A protein surface that mixes acidic and basic side chains with exposed hydrocarbon poses a chemical problem: a binder must cover the nonpolar parts while compensating any charge it removes from water. Here the surface belongs to a glutaredoxin from Pseudomonadota, and the binder is an antibody Fv. All structures and changes in binding are predicted, not measured.

Target: MPPLTLYQRDDCHLCDQAVEVLAQTRAGDFESVFIDEDAALEAAYGERVPVLRDALGRELDWPFDRTCVRAWLDAVES

Starting design: VH: EVQLVQSGAEVKKPGESLKISCKGSGYTYTNLLIGWVRQMPGKGLEWMGIIVPGKNFIRYSPSFQGQVTISADKSITTAYLQWSSLKASDTAMYYCARDLRLQPYLYWGQGTLVTVSS VL: DIVMTQTPLSSPVTLGQPASISCRSSQSLVDEDGYKYLSWLQQRPGQPPRLLIYDASKRVSGVPDRFSGSGAGTDFTLKISRVEAEDVGVYYCMQSFTLTITFGGGTKVEIK

Here is the predicted structure of the unmutated complex.
């Protein structure tokens, strides 16, 4: 089961809230990607962080709570 | 698929310090949500706390707050449980566990038996 | 601080007969969209716990279909339709509604 990615920045209040939401959701494994000092990532995510992304390329933008994350994860199931 | 491998059994005396470990093996992920669970001999399961290695996100059960320290190394692949001064009542099996994709505590380490006796 | 009350403490069962384990929580474990933060663990003698059921009724991959979970709100049940020798062990309910996980006291299933 491939990991989720959480795009975030250092010293980011909303990003810290997203980590707590992932813990409460029991979403499981995720990889942190910090966009700081990366021009391409700043362009893609700078106004959007925190952002979840799955291995299929689906993204979930903030705000999200555990219900949103669970529904987003379940939507891949047929 | 990440497996959790714990450090080996420990035999200690009261007052000694101890640090036991839980490491992801078959490693593909860096930010595992690692929980710690105590099982005293012949007793049930007790949740101790949780850590996200790589973030300063640590939460303790009220029963264990101030009794143990949960930490992780800088590589974020290993979580630790430690005591500054062991008591005989710390004799127990200690497990680490993690969630996977909405399945809470799907994976468990093999356990670390800690025996504290005079 | 969610209290989980599990009954019975011991369930001696004749091989091939059903077993039923009850778990009651001190508050609802169901959120607004119906997800039930109740799981069941099996601990065979000498082994770590193993997740059997999550979301009250969903079996983990590889768990035999003789295990079924049900319930809502504060009352949950694990059933084993035909107990086999390999089912001997202690079963725990587990709530994950809060970040602080709590467990039921356990039910020992044994062959009589």
């Amino acid at each position: 089961m491939p990991p989720l990615t959480l795009y975030q920045r250092d010293d980011c209040h909303l990003c810290d809230q997203a980590v707590e939401v992932l813990a409460q959701t029991r979403a499981g494994d995720f990889e942190s990607v910090f966009i700081d000092e990366d021009a391409a990532l700043e362009a893609a995510y700078g106004e959007r962080v925190p952002v979840l992304r799955d291995a299929l390329g689906r993204e979930l933008d903030w705000p999200f709570d555990r219900t949103c994350v669970r529904a987003w994860l379940d939507a891949v199931e047929s | 698929e990440v497996q959790l491998v714990q450090s080996g059994a420990e035999v200690k005396k009261p007052g000694e310090s101890l640090k036991i470990s839980c490491k992801g093996s078959g490693y593909t992920y860096t930010n595992l949500l690692i929980g710690w669970v105590r099982q005293m001999p012949g007793k049930g399961l007790e949740w101790m706390g949780i850590i996200v290695p790589g973030k300063n996100f640590i939460r303790y059960s009220p029963s264990f707050q101030g009794q143990v320290t949960i930490s992780a190394d800088k590589s974020i692949t290993t979580a630790y449980l430690q005591w500054s001064s062991l008591k005989a009542s710390d004799t127990a099996m200690y497990y680490c566990a993690r969630d996977l994709r909405l399945q809470p505590y799907l994976y468990w380490g093999q356990g670390t038996l800690v025996t504290v006796s005079s | 601080d969610i209290v989980m009350t599990q009954t019975p403490l011991s369930s001696p069962v004749t091989l091939g007969q059903p077993a039923s384990i009850s778990c009651r929580s001190s508050q609802s474990l169901v959120d607004e969209d119906g997800y039930k933060y109740l799981s069941w663990l099996q601990q065979r003698p000498g082994q770590p716990p193993r997740l059997l059921i999550y979301d009250a009724s969903k079996r983990v991959s590889g768990v035999p279909d003789r295990f079924s979970g049900s319930g809502a709100g504060t009352d949950f049940t694990l059933k084993i339709s035909r107990v086999e020798a390999e089912d001997v062990g202690v079963y725990y309910c587990m709530q994950s509604f809060t970040l602080t996980i709590t467990f039921g006291g356990g039910t020992k299933v044994e062959i009589k």

Numbering is sequential along each chain. Binder residues carry HC (heavy chain) or LC (light chain); unmarked residues are the target's. The starting design is the first working design.

The first variant substitutes L to E at HC position 102, in CDR-H3, where leucine rests against T25, R70 and L73 and shares a backbone hydrogen bond with R26. This binder is predicted to underperform the working design by far. Glutamate pairs with R26, the pose shifts, and HC D99 loses its own salt bridge to that arginine. A carboxylate seems ill suited to the leucine's partly nonpolar seat.

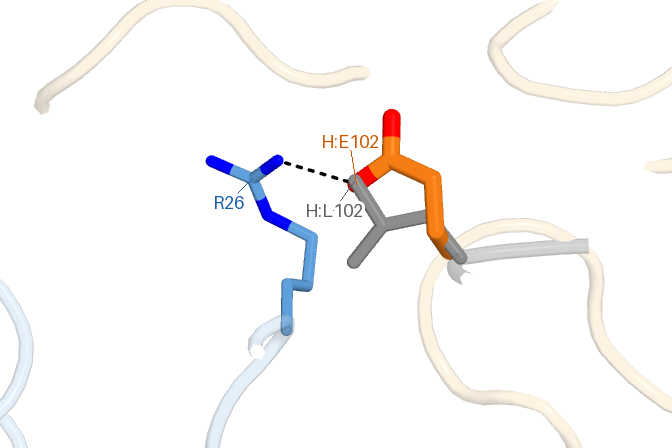
L to E at HC position 102 beside R26, with the old side chain in gray overlaid on the new pose, the new one in orange and the target in blue. These views use one predicted model apiece and draw its polar contacts as dashes; the discussion ignores those that don't recur across predictions.

Next, L to A at HC position 100 accompanies I to D at LC position 101, in CDR-L3. The leucine grazes A27 and G28; the isoleucine lies against R26. The modelled interaction benefits, and this becomes the working design. Alanine remains peripheral, while aspartate forms a salt bridge with R26. Charge pairing may help, but neither substitution is tested alone.

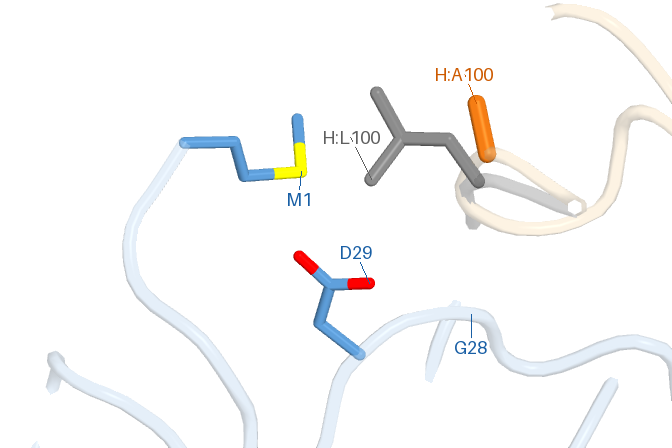
L to A at HC position 100, with M1, G28 and D29.

K to R at HC position 55 comes with L to I at LC position 99 and D back to I at LC position 101. The lysine contacts Q8, D16 and V19, the leucine E20, A23 and Q24, and the aspartate R26. The net prediction is essentially unchanged binding. Arginine additionally reaches R9 and C15, perhaps offsetting the lost salt bridge to R26.

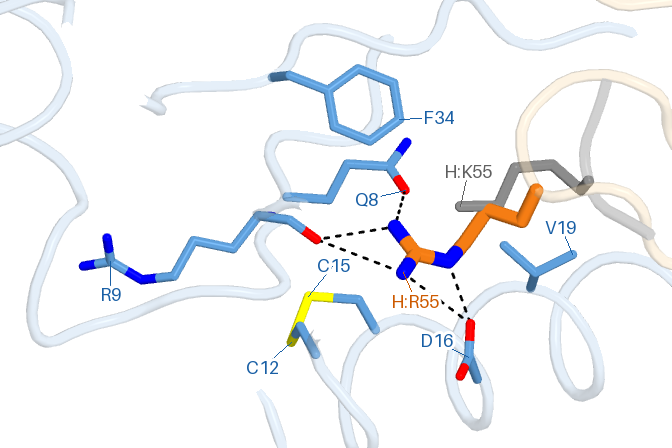
K to R at HC position 55, with Q8, R9, C15, D16 and V19.

Another variant combines L to Q at HC position 33, R to K at HC 98 and P to W at HC 104. The original residues meet A23, D29 and R26, respectively. Predicted binding is much lower. Lysine and tryptophan keep those partners, but glutamine leaves A23, and HC N31 loses its hydrogen bond to S32. Lost nonpolar contact or added bulk could be responsible.

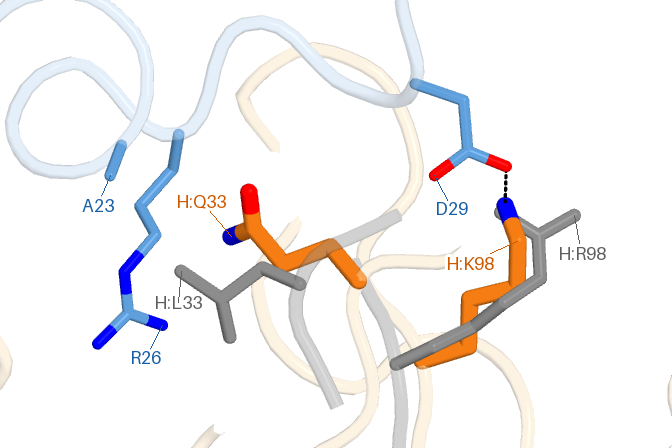
L to Q at HC position 33 and R to K at HC 98, with A23, R26 and D29.

A to D at HC position 100 joins F to M at LC 97 and L to D at LC 99. The alanine skims R26 and G28, the phenylalanine's backbone bonds to R66, and the leucine covers E20, A23 and Q24. For computed binding, the combination is strongly detrimental. The backbone bond survives, but LC D99 finds no stable partner, plausibly repelled by E20.

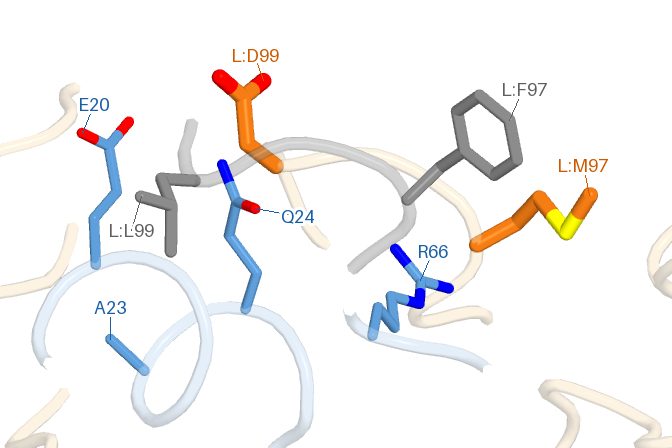
L to D at LC position 99 and F to M at LC 97, with E20, A23, Q24 and R66.

F to G at LC position 97 removes the side chain from the residue bonded to R66. This binder is expected to match the working design. Glycine makes the same backbone hydrogen bond, suggesting that the ring is dispensable.

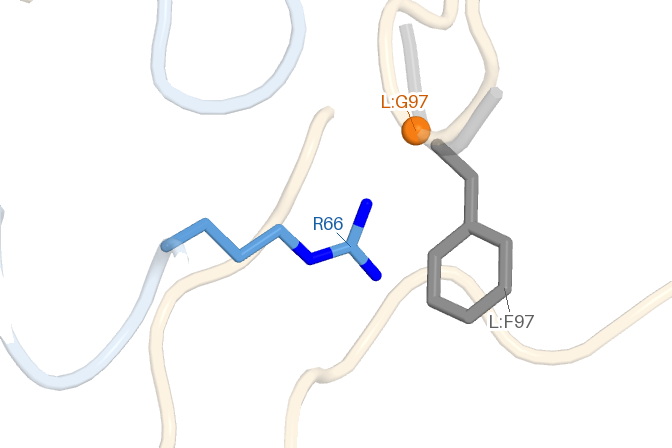
F to G at LC position 97, with R66.

Y to M at HC position 27 is combined with D to K at HC 99 and D to Q at LC 33. The tyrosine brushes D29, while the aspartates pair with R26 and R70, respectively. The predicted interaction suffers greatly. No reliable pose emerges, so new contacts cannot be read; repulsion between lysine and R26 is one possible cause.

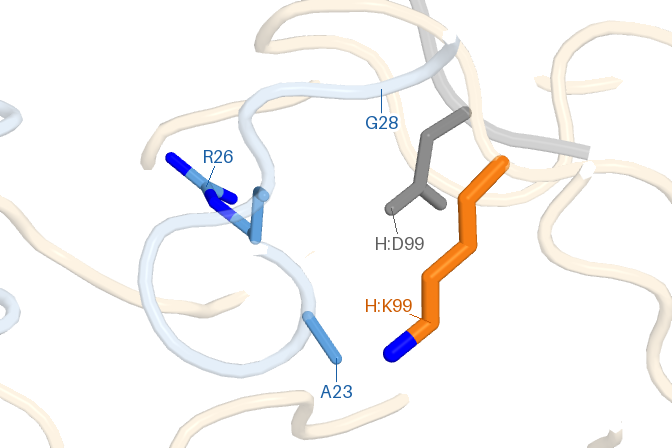
D to K at HC position 99, with A23, R26 and G28.

N to E at HC position 31 alters a CDR-H1 residue that touches F30 and hydrogen-bonds to S32. On balance, predicted binding is unaffected. Glutamate keeps both partners and bonds to the F30 backbone, so this strand apparently tolerates a longer, charged neighbour.

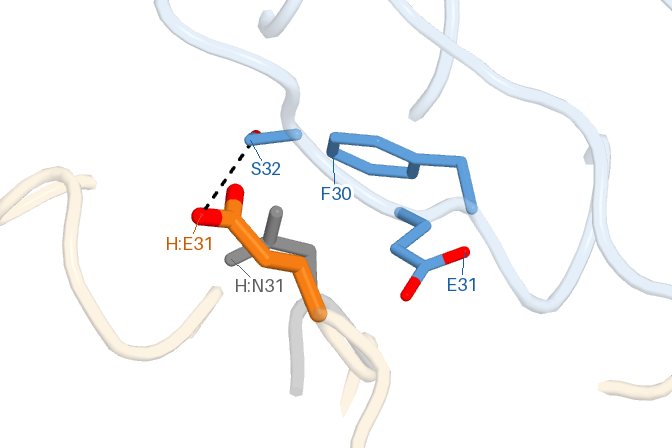
N to E at HC position 31, with F30, E31 and S32.

N to H at HC position 31, again facing F30 and S32, is paired with L to V at HC 102, where leucine meets T25, R26 and L73. Computed binding holds steady. Histidine retains the strand contacts and adds E31. Valine gives up the packing but preserves the backbone bond to R26, which may matter more.

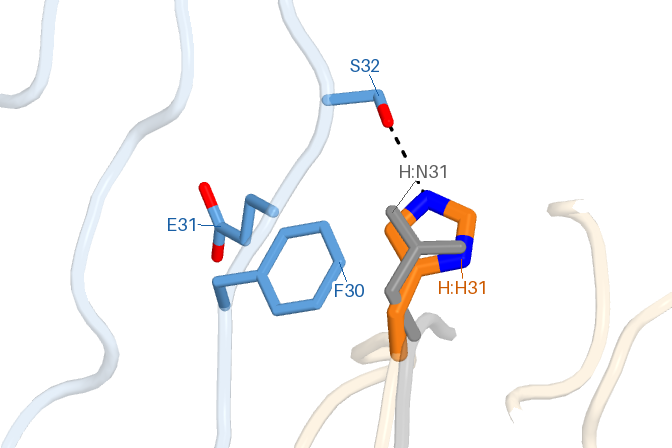
N to H at HC position 31, with F30, E31 and S32.

K to P at HC position 55 and L to R at HC 102 replace the lysine beside Q8, D16 and V19 and the leucine beside T25 and L73. The pair is neutral for predicted binding. Proline settles against V19 and F30; arginine keeps the R26 backbone bond, lies along R70 and pairs with D74. Gains and losses may cancel.

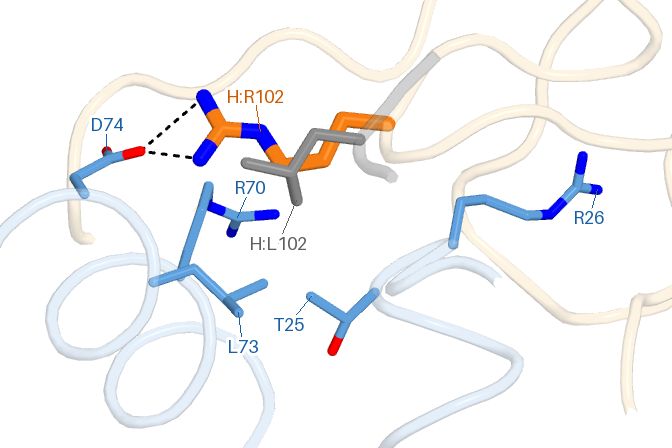
L to R at HC position 102, with T25, R26, R70, L73 and D74.

Y to T at HC position 105 accompanies F to L at LC 97 and D to N at LC 101. The tyrosine just reaches R26, the phenylalanine bonds to R66, and the aspartate pairs with R26. This binder is predicted to underperform the working design. Threonine has no lasting contact, leucine keeps the backbone bond, and asparagine offers R26 a neutral hydrogen bond. Poorer charge compensation may contribute, though the substitutions cannot be separated.

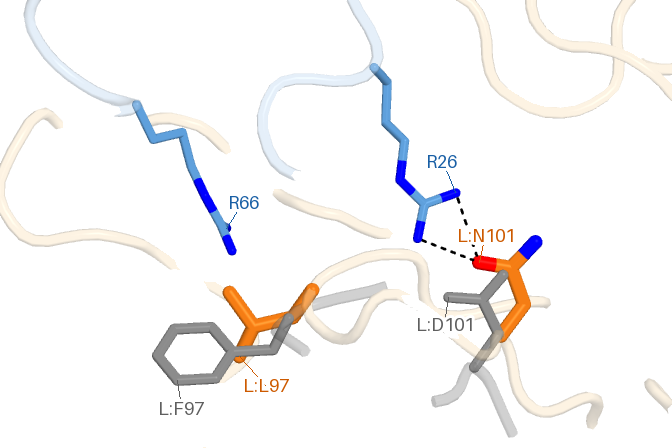
F to L at LC position 97 and D to N at LC 101, with R26 and R66.

D to K at LC position 33 reverses the charge of a CDR-L1 residue that touches T67 and forms a salt bridge with R70. The computed interaction benefits, and the substitution enters the working design. Lysine keeps T67 and HC L102 gains contact with R70, yet LC salt bridges to R66 and R70 disappear. These contacts do not readily explain the gain.

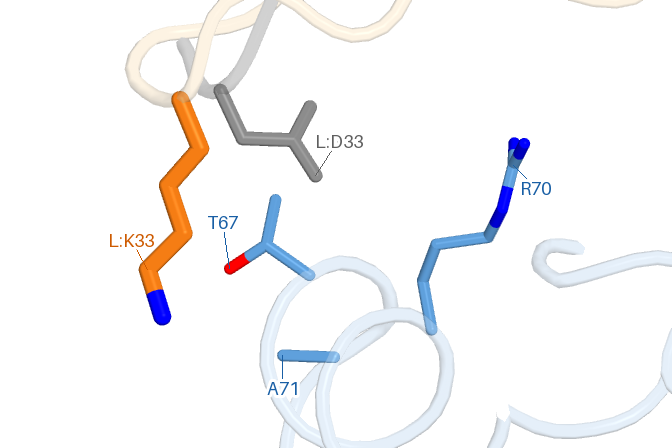
D to K at LC position 33, with T67, R70 and A71.

F to R at HC position 57 replaces a CDR-H2 ring lying across V19, E20 and A23. The upshot is poorer predicted binding. Arginine forms a salt bridge with E20, which apparently cannot repay the lost nonpolar cover on this helix.

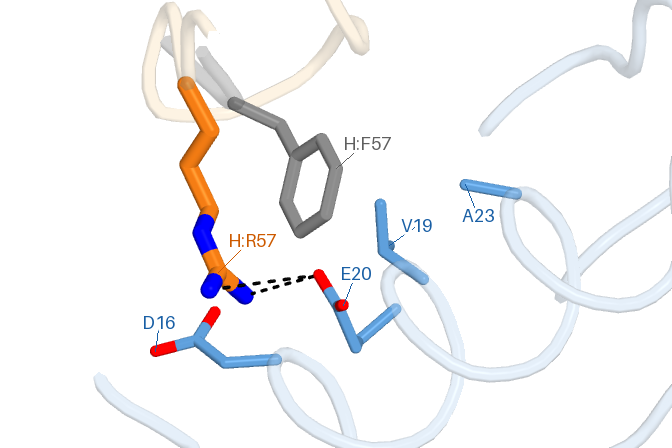
F to R at HC position 57, with D16, V19, E20 and A23.

F to Y at LC position 97 adds a hydroxyl to the residue whose backbone holds R66. Modelled binding is steady. The bond persists, again implying that this side chain matters little.

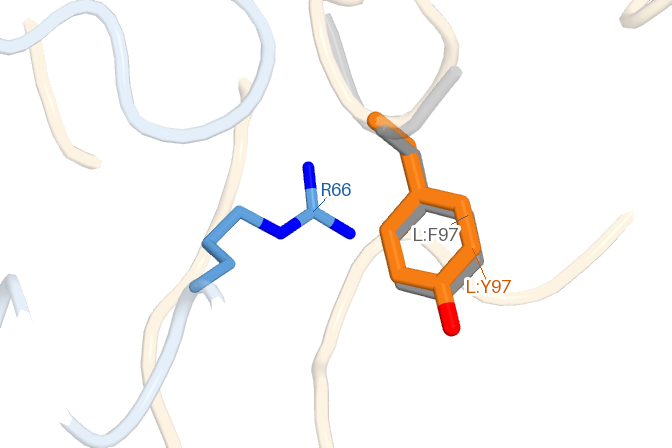
F to Y at LC position 97, with R66.

F to N at HC position 57 comes with R to H at HC 101. The ring covers V19, E20 and A23; the arginine lies against M1, L4, A27 and L73 and bonds to the P2 backbone. The pair is highly detrimental to predicted binding. Asparagine scarcely reaches E20, and histidine holds only M1 and the A27 backbone. Lost packing at either site could account for this.

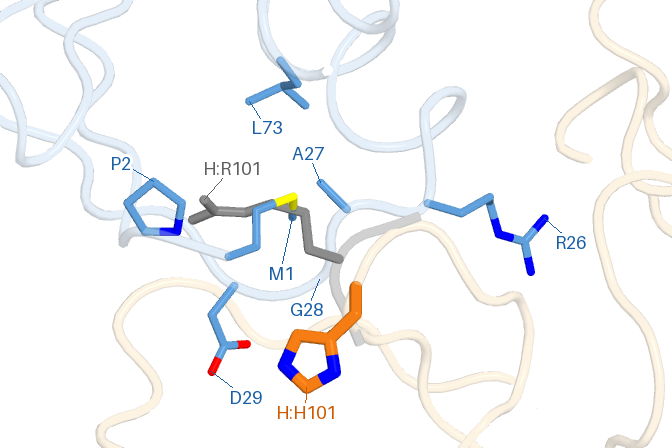
R to H at HC position 101, with M1, P2, A27 and L73.

T to I at HC position 30 joins L to Q at HC 32 and P to M at HC 53. The threonine and leucine contact D29; the proline has no regular partner. This binder is predicted to outbind the working design, and replaces it. Isoleucine spans P3 and D29, glutamine only grazes D29, and methionine stays out of contact. The added packing on P3 is a plausible but unisolated contributor.

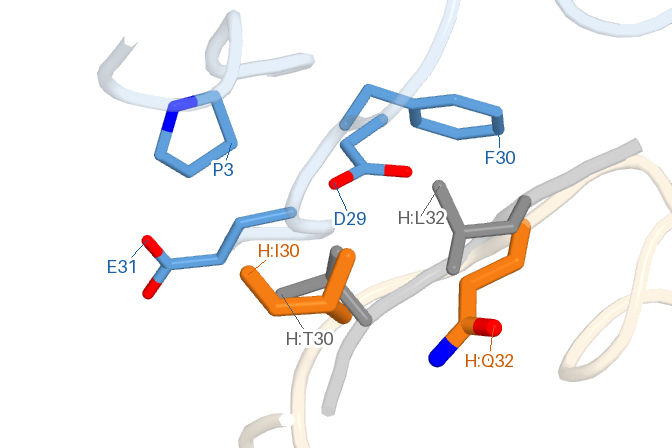
T to I at HC position 30 and L to Q at HC 32, with P3, D29, F30 and E31.

This last variant is the best overall, with predicted binding far above the start. It carries HC I30, Q32, M53 and A100, and LC K33 and D101.

Final design: VH: EVQLVQSGAEVKKPGESLKISCKGSGYTYINQLIGWVRQMPGKGLEWMGIIVMGKNFIRYSPSFQGQVTISADKSITTAYLQWSSLKASDTAMYYCARDARLQPYLYWGQGTLVTVSS VL: DIVMTQTPLSSPVTLGQPASISCRSSQSLVDEKGYKYLSWLQQRPGQPPRLLIYDASKRVSGVPDRFSGSGAGTDFTLKISRVEAEDVGVYYCMQSFTLTDTFGGGTKVEIK

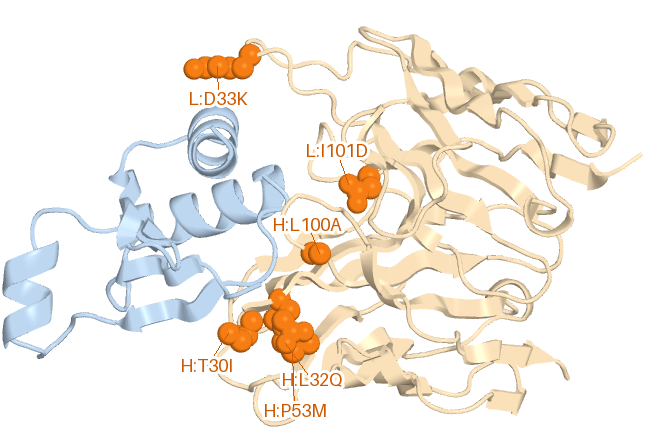
The final complex, with the target pale blue, the binder pale orange and side chains that differ from the start as orange spheres.

The predictions favor a binder that meets R26 with carboxylates at HC 99 and LC 101, although isoleucine can serve at the latter in one combination. They favor nonpolar cover for the helix from V19 to Q24, most clearly an aromatic ring at HC 57, and probably aliphatic side chains at HC 33 and LC 99. A long arginine at HC 101 suits the target's N-terminus, and a polar residue at HC 31 suits the strand at S32.

Backbone contacts allow more freedom: LC 97 accepts glycine or an aromatic ring, and HC 102 appears to accept leucine, valine or arginine. The predictions argue against glutamate at HC 102 and polar replacements at HC 57 and, less directly, against an acid at LC 99 or a base at HC 99. They do not reward every salt bridge, since at LC 33 they prefer lysine to an aspartate paired with R70.